# Mutating a minibinder against carbonic anhydrase

The target is carbonic anhydrase, an enzyme that interconverts carbon dioxide and bicarbonate. All structures and outcomes here are computed predictions, with no laboratory measurement behind them.

Target sequence: MTDSRLIQHLAAQNKNYSDSYSSKGIPGQAGKGLLLLTCMDSRIVPHEIFGLEIGDMKVIRNAGGQLNPEVEKDIVLASHILNCHTIVILPHTKCAMASMALEDIQRKLTDLSNLDFSNFNPRMIHDAETKLESDVLSLQNNPMLKEGVQVFGAVYDVDTGEVNWIE

Starting design: KKYKLKNKDKKKILRVLKKKYKLYEKYGKEEFYSFSAYLLMIKFLEQHGVDVSDLPNIKDYDEYEKYEDKMAKILKKFLKKQ

Predicted structure:
Amino acid sequence: MTDSRLIQHLAAQNKNYSDSYSSKGIPGQAGKGLLLLTCMDSRIVPHEIFGLEIGDMKVIRNAGGQLNPEVEKDIVLASHILNCHTIVILPHTKCAMASMALEDIQRKLTDLSNLDFSNFNPRMIHDAETKLESDVLSLQNNPMLKEGVQVFGAVYDVDTGEVNWIE
Amino acid sequence: KKYKLKNKDKKKILRVLKKKYKLYEKYGKEEFYSFSAYLLMIKFLEQHGVDVSDLPNIKDYDEYEKYEDKMAKILKKFLKKQ
């Protein structure tokens, strides 16, 4: 019921957006050569926080803004054929993935449902600084990444909107 | 032959690997590795003279997770000597 009314709202807003659409013919490749890996957190609006336009940047989002095997494959692909020469890994402050242990999440999900989550293994973050530093170092040294690609890390502060770059 | 890690990166990588190993001991293997991290560890260990021939090469991209425990044992031995 509520979701159906939400979908109708999204459709109406999309009609307004498409009726005034002015970005026909923008290429699919990233215009600034930029790829951002960040969290799915709804408080992050990637193009706005960097003052970018449609077509400038590719964005990958997941739980925690962290590397995993599928993200790594996407980044390698983008570096070779999608004009991405600069990669930014951008987790955020007050991240849910950094606040709970795996066993606690599994127990909570099991208690809230009638399903067994003991083999459900999302990637929790137990030391956010170390995880970001490791992800940047690891990706920067991945030999499958196109030569010359640069990797940077930063933390987005969800309370101030600031991006704090690391080494 | 793969590219060679720079000395400034080696010190930073060692610091990060020590922290990651402590996290692995406490929280388990899924907090420890990604594909890029696996490749970094192999390269780092090779350049420090450690035998990594029992670990899959870069061409086994989708299967590296099966070797995380073996990697951890090799890394533990190396880190005790640092």
């Amino acid at each position: 019921m509520t979701d159906s009314r939400l979908i109708q709202h999204l459709a109406a807003q999309n009609k307004n957006y498409s009726d005034s659409y002015s970005s026909k013919g923008i290429p699919g490749q990233a215009g600034k050569g930029l790829l951002l890996l960040t969290c799915m957190d709804s408080r992050i609006v990637p193009h706005e926080i960097f003052g970018l336009e449609i077509g400038d940047m590719k964005v990958i989002r997941n739980a925690g803004g962290q590397l995993n095997p599928e993200v790594e494959k996407d980044i390698v692909l983008a570096s070779h054929i999608l004009n991405c020469h600069t990669i930014v890994i951008l987790p955020h402050t007050k991240c849910a993935m950094a606040s709970m242990a795996l066993e606690d999440i599994q127990r909570k999900l099991t208690d809230l449902s009638n399903l067994d989550f003991s083999n459900f293994n999302p990637r929790m973050i137990h030391d956010a600084e170390t995880k970001l530093e490791s992800d940047v170092l690891s990706l920067q040294n991945n030999p499958m990444l196109k030569e010359g690609v640069q990797v940077f890390g930063a933390v987005y502060d969800v309370d101030t909107g600031e991006v704090n770059w690391i080494e | 032959k793969k590219y060679k890690l720079k000395n400034k990166d080696k010190k930073k990588i060692l610091r990060v690997l020590k922290k990651k190993y402590k996290l692995y001991e406490k929280y388990g293997k899924e907090e420890f590795y990604s594909f890029s991290a696996y490749l970094l560890m192999i390269k780092f260990l090779e350049q420090h003279g450690v035998d990594v021939s029992d670990l899959p090469n870069i061409k086994d991209y989708d299967e590296y997770e099966k070797y995380e425990d073996k990697m951890a044992k090799i890394l533990k031995k190396f880190l005790k000597k640092q």

The 82-residue binder meets the target with three helices and nearby loops. Helix 1 lies along target Thr130, Glu133, Ser134 and Leu137. At the start of helix 2, binder Phe35 and Ser36 hydrogen-bond to target Glu72, and further along, binder Leu39 and Leu40 rest against the target stretch from Leu137 to Pro143. The loop between these helices reaches target Arg123 and His126, while helix 3 touches target Pro69 and Lys73.

Each round mutates the best design so far and is compared with it.

## Round 1: Tyr33→Phe + Ala37→Leu + Lys43→Ile + Glu65→Pro

Together, these mutations give a large predicted gain and are carried forward. In helix 2, Ala37 only grazes target Ser138, whereas Leu packs against it. Lys43 has no lasting target contact, but Ile settles on target Pro143. Loop residue 33 keeps its backbone hydrogen bond to target Arg123, while Pro65 in helix 3 gives up the glutamate's salt bridge to that arginine. Added nonpolar packing plausibly outweighs the lost charge pair, though no single mutation can take the credit.

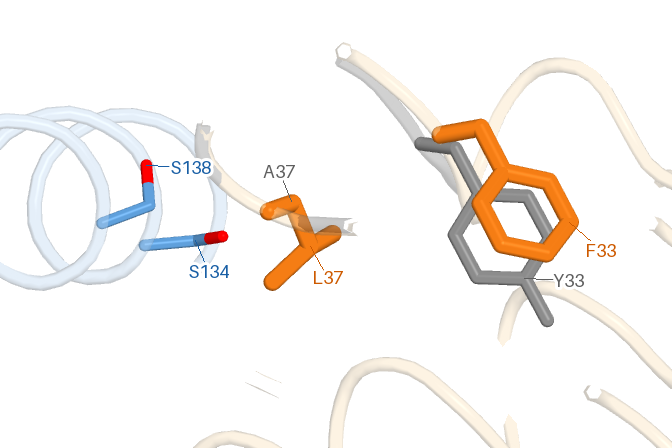
Tyr33→Phe and Ala37→Leu with target Ser134 and Ser138; in the close-ups, old side chains are gray, new ones orange and target residues blue. The close-ups each come from a single predicted structure, whose polar contacts are dashed; a bond that most other predictions lack is treated as absent in the text.

## Round 2: Leu40→Tyr

Leu40→Tyr makes a much poorer predicted binder and is dropped. From helix 2, leucine packs against target Leu137, Ser138 and Asn141. Tyrosine keeps Leu137 and Asn141 but loses Ser138, suggesting that a long, flat ring fits here less well than a compact branched chain.

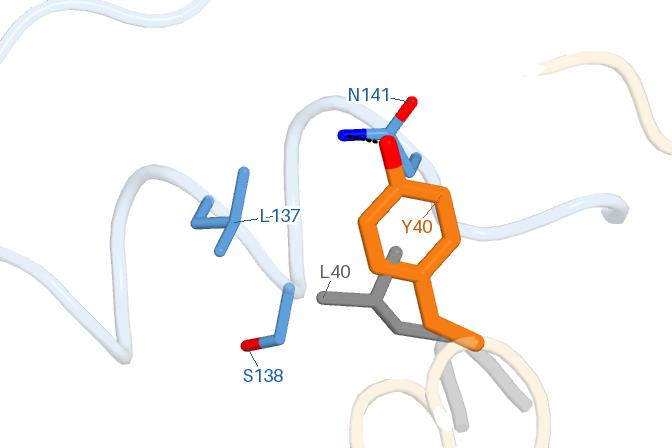
Leu40→Tyr with target Leu137, Ser138 and Asn141.

## Round 3: Leu37→Asn

This mutation is predicted to be harmful, so Leu37 stays. Asparagine replaces the packing on target Ser138 with hydrogen bonds to target Ser134 and Ser138. A polar group must shed water to form such bonds, so they may be worth less than the nonpolar cover they replace.

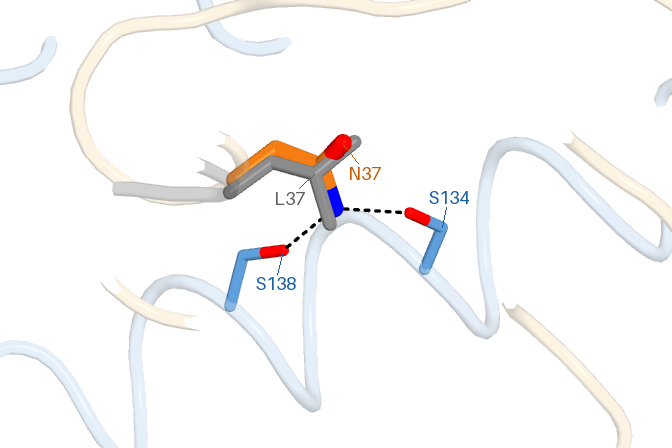
Leu37→Asn with target Ser134 and Ser138.

## Round 4: Ser36→Pro

Ser36→Pro brings a large predicted loss and is discarded. Near the start of helix 2, serine bonds to target Glu72 through both backbone and side chain, and also to target Asn142. Proline has neither a backbone NH nor a hydroxyl, and merely rests against target Glu72 and Ser138. Binder Phe35 also loses its packing on target Met144. The missing hydrogen bonds are the likely cause.

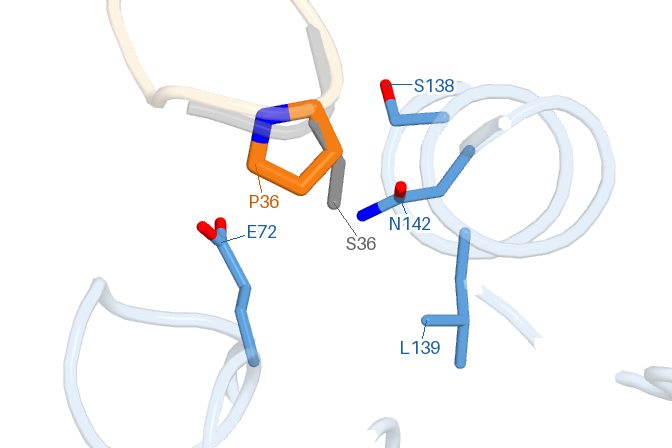
Ser36→Pro with target Glu72, Ser138, Leu139 and Asn142.

## Round 5: Lys20→Tyr

The Tyr20 variant is a better predicted binder and becomes the best design so far. Its own contacts do not explain this: lysine in helix 1 packs on target Thr130 and Ser134, which tyrosine only brushes. Elsewhere, binder Tyr61 gains a hydrogen bond to the backbone of target Pro69 and binder Ser34 meets target Leu67, while some other contacts fade. The benefit may be indirect.

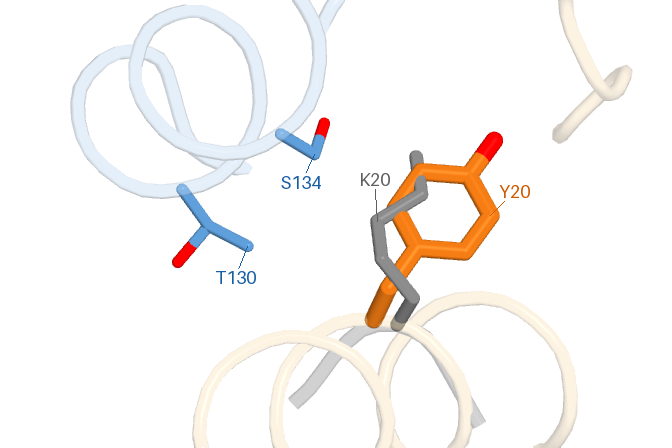
Lys20→Tyr with target Thr130 and Ser134.

## Round 6: Phe32→His

Phe32→His is predicted to be beneficial and is kept. In the loop before helix 2, phenylalanine packs against target Asn121 and Arg123. With histidine, that packing gives way to a backbone hydrogen bond to Arg123, alongside the one from binder Phe33. The smaller, more polar ring may let the loop sit better against this polar patch.

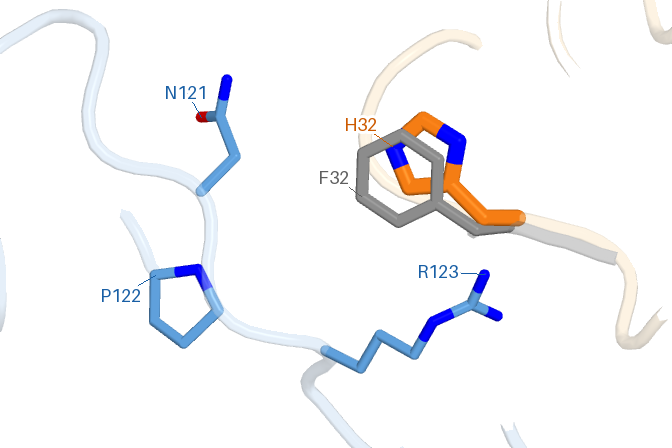
Phe32→His with target Asn121, Pro122 and Arg123.

## Round 7: Glu31→Asp + Ser34→Thr + Leu37→Phe + Ile58→Tyr

The combination is a predicted loss, and none of it is retained. Loop residue Glu31 packs on and hydrogen-bonds to target His126, which the shorter aspartate hardly reaches. Binder Thr34, Phe37 and Tyr58 keep their predecessors' contacts with target Leu67, Ser138 and Met144, respectively. Binder Glu30 picks up a bond to His126, but binder Phe33 loses its bond to target Arg123. A loosened loop could be responsible, although the mutations cannot be judged separately.

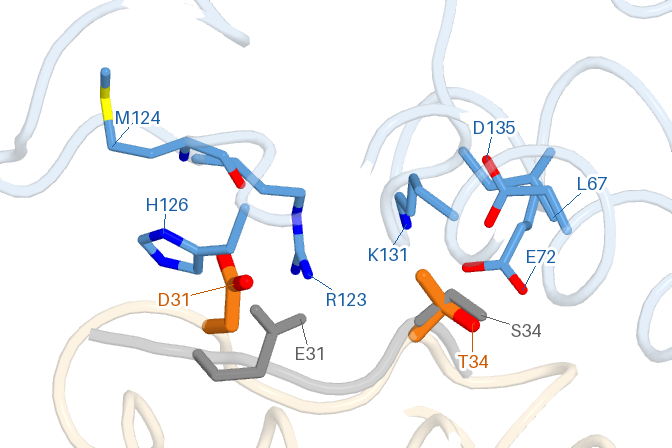
Ser34→Thr and Glu31→Asp with target residues including Leu67, Glu72, Arg123 and His126.

## Round 8: Leu23→Phe

Leu23→Phe is predicted to be deleterious, and leucine remains. Both side chains pack from helix 1 onto target Asp127 and Thr130, so the contacts leave the result unexplained. The rigid ring may simply fit less comfortably.

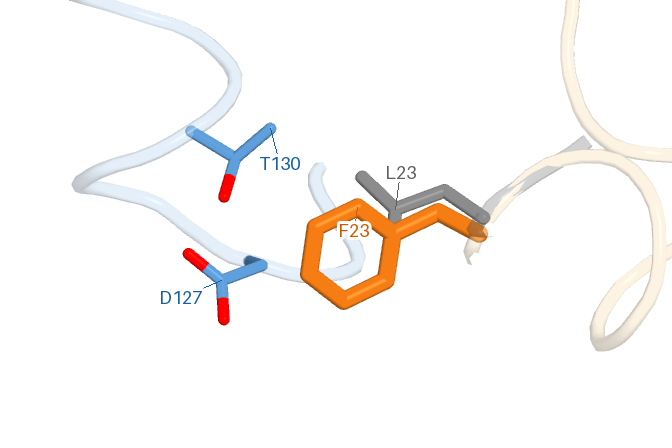
Leu23→Phe with target Asp127 and Thr130.

## Round 9: Ser36→Asn

With Asn36, the design is a far poorer predicted binder, so serine is retained. Asparagine still hydrogen-bonds to target Asn142 but only packs against target Glu72. The backbone bonds from binder His32 and Phe33 to target Arg123 disappear too. Asparagine and proline both forfeit this position's bonds to Glu72, which suggests that the site needs serine's small size and precise geometry, beyond polarity alone.

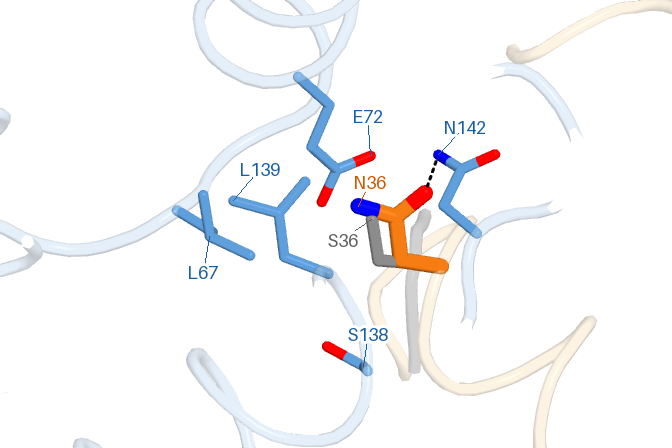
Ser36→Asn with target Leu67, Glu72, Ser138, Leu139 and Asn142.

## Round 10: Lys12→Met

This change is predicted to be neutral and is not adopted. Lysine and methionine both pack from helix 1 against target Leu137. The contact probably relies on a long, flexible chain, with little need for the charge.

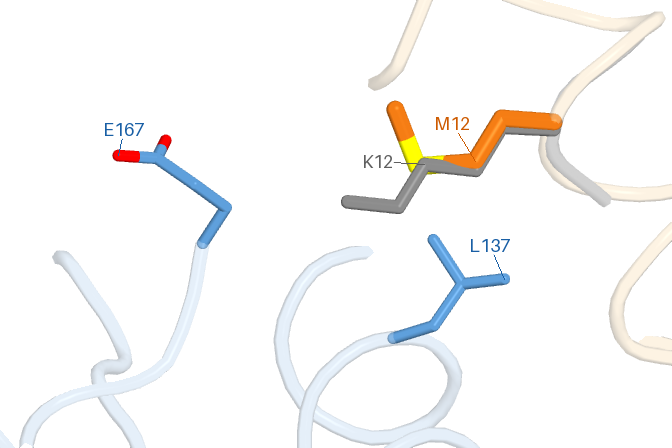
Lys12→Met with target Leu137 and Glu167.

## Round 11: Leu37→Tyr

A predicted loss follows Leu37→Tyr, leaving the best design so far unchanged. Leucine packs on target Ser138, whereas tyrosine only skims target Ser134 and Ser138. Taken with the asparagine result, this points to a preference for a medium-sized nonpolar side chain.

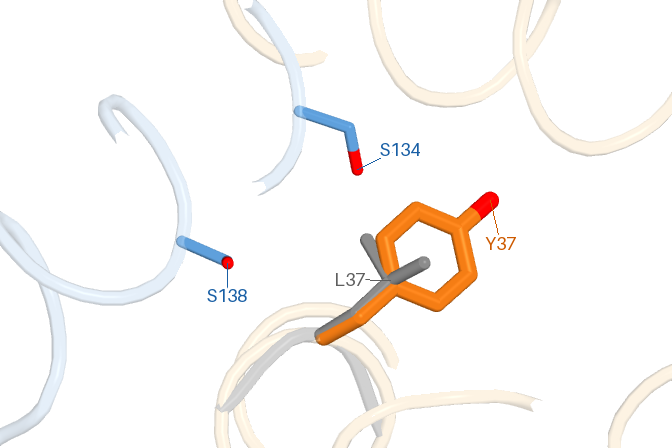
Leu37→Tyr with target Ser134 and Ser138.

## Round 12: Tyr3→Leu + Ile13→Leu + His32→Leu + Phe35→Tyr

This set is predicted to be very harmful and is set aside. Binder residue 3 moves from target Pro143 to Asn141, while residue 13 stays on target Leu137. Binder Leu32 lacks the backbone bond to target Arg123. Binder Tyr35 keeps its backbone bond to target Glu72 but loses the packing on target Met144, perhaps because a hydroxyl suits that nonpolar contact poorly. The salt bridge from binder Lys19 to target Glu133 also goes, and any of these changes could contribute.

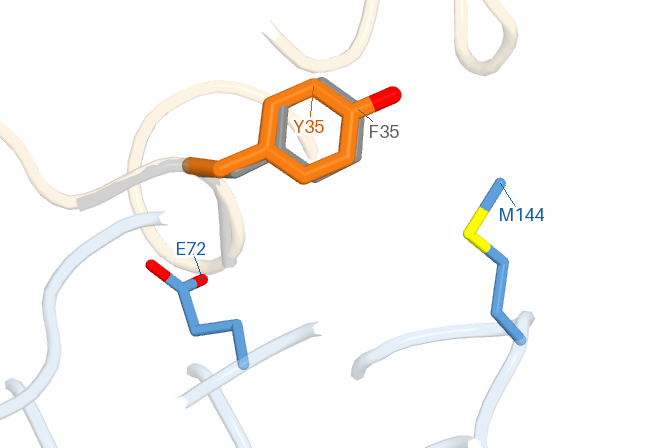
Phe35→Tyr with target Glu72 and Met144.

## Round 13: Leu23→Phe + Phe35→Met + Leu37→Ile + Asp62→Tyr

The result is a large predicted loss, and the mutations are dropped. Binder Phe23 adds target His126 to its contacts, but Met35 loses both the backbone bond to target Glu72 and the packing on target Met144. Binder Ile37 slips off target Ser138 and only grazes Ser134. In helix 3, Tyr62 makes no lasting contact, removing a salt bridge to target Lys73 along with a like-charge approach to target Glu70. Leu23→Phe is already predicted to be harmful alone; the other mutations' shares are unknown.

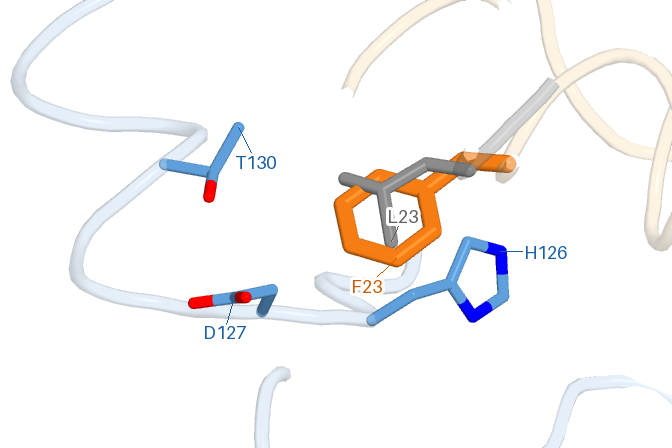
Leu23→Phe with target His126, Asp127 and Thr130.

## Round 14: Lys12→Arg

Lys12→Arg is predicted to be harmless but offers no gain, so lysine stays. Arginine keeps the packing on target Leu137 and adds a salt bridge to target Glu167. Surrounding water may screen that pair, which would fit the indifference to charge seen with methionine.

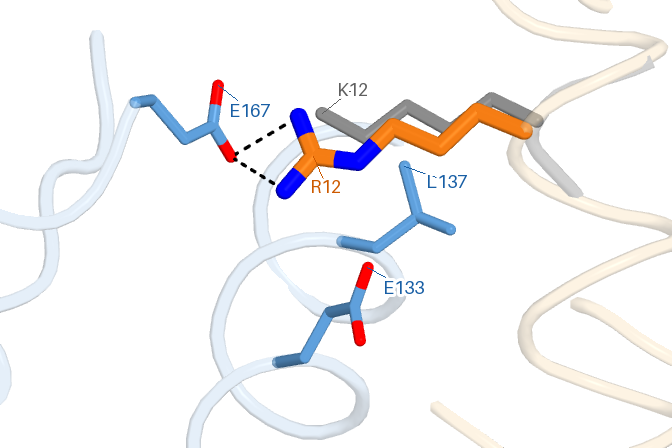
Lys12→Arg with target Glu133, Leu137 and Glu167.

## Round 15: Ser34→Asn

The Asn34 variant is a poorer predicted binder and is not kept. Sitting just before helix 2, asparagine preserves serine's contact with target Leu67, adds packing on target Glu72 and hydrogen-bonds to target Asp135. However, binder Tyr61 stops packing on target Pro69. The larger side chain may nudge the binder out of position, though the contacts give no firm explanation.

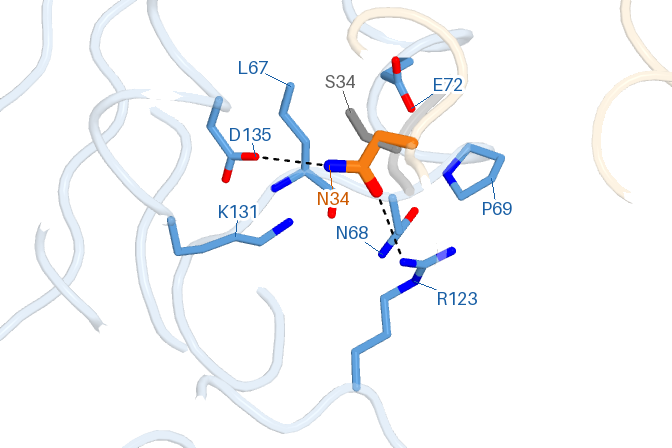
Ser34→Asn with target residues including Leu67, Pro69, Glu72 and Asp135.

## Round 16: Ile43→Leu

This swap is predicted to be neutral, and Ile43 remains. Both side chains pack from helix 2 onto target Pro143, whose ring seems to accept either branched nonpolar shape.

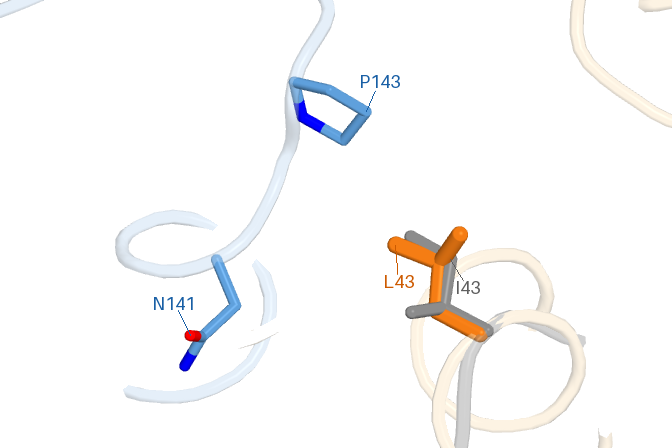
Ile43→Leu with target Asn141 and Pro143.

## The best design overall

The design from round 6 finishes on top, carrying Lys20→Tyr + Phe32→His + Tyr33→Phe + Ala37→Leu + Lys43→Ile + Glu65→Pro. It is a far better predicted binder than the starting design, and its interface is modelled with confidence.

Final design: KKYKLKNKDKKKILRVLKKYYKLYEKYGKEEHFSFSLYLLMIIFLEQHGVDVSDLPNIKDYDEYPKYEDKMAKILKKFLKKQ

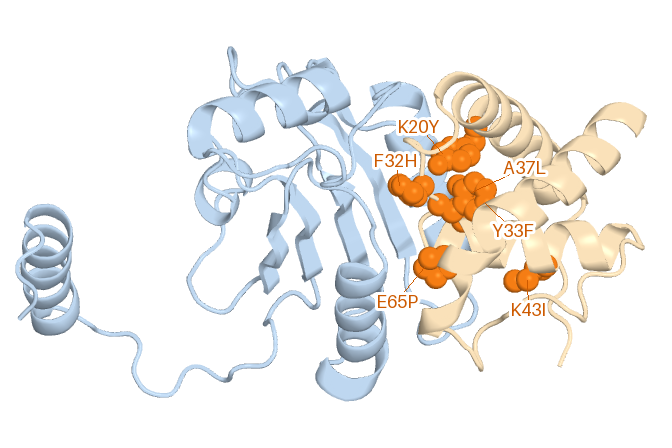
The whole final complex, with the target in pale blue, the binder in pale orange and side chains that differ from the start as orange spheres.

## What this target wants from a binder

The predictions favor a precise polar anchor with nonpolar packing beside it. Binder Ser36 bonds to target Glu72 and Asn142, while binder Phe35 adds a backbone bond to Glu72 and covers target Met144. Further along helix 2, they favor Leu37 on target Ser138, Leu40 across target Leu137, Ser138 and Asn141, and either Ile or Leu at position 43 on target Pro143.

In the binder's loop, the favored arrangement has His32 and Phe33 bonding through their backbones to target Arg123, Glu31 reaching target His126, and a small serine at 34. Helix 1 does better with Leu23 than Phe, and with Tyr20 than Lys, for reasons the contacts leave open. Position 12 accepts Lys, Met or Arg.

The predictions argue against proline or asparagine at binder position 36, aromatic replacements for the leucines at 23, 37 and 40, and asparagine at 34 or 37. On this surface, an extra hydrogen bond or salt bridge does not by itself make a better predicted binder.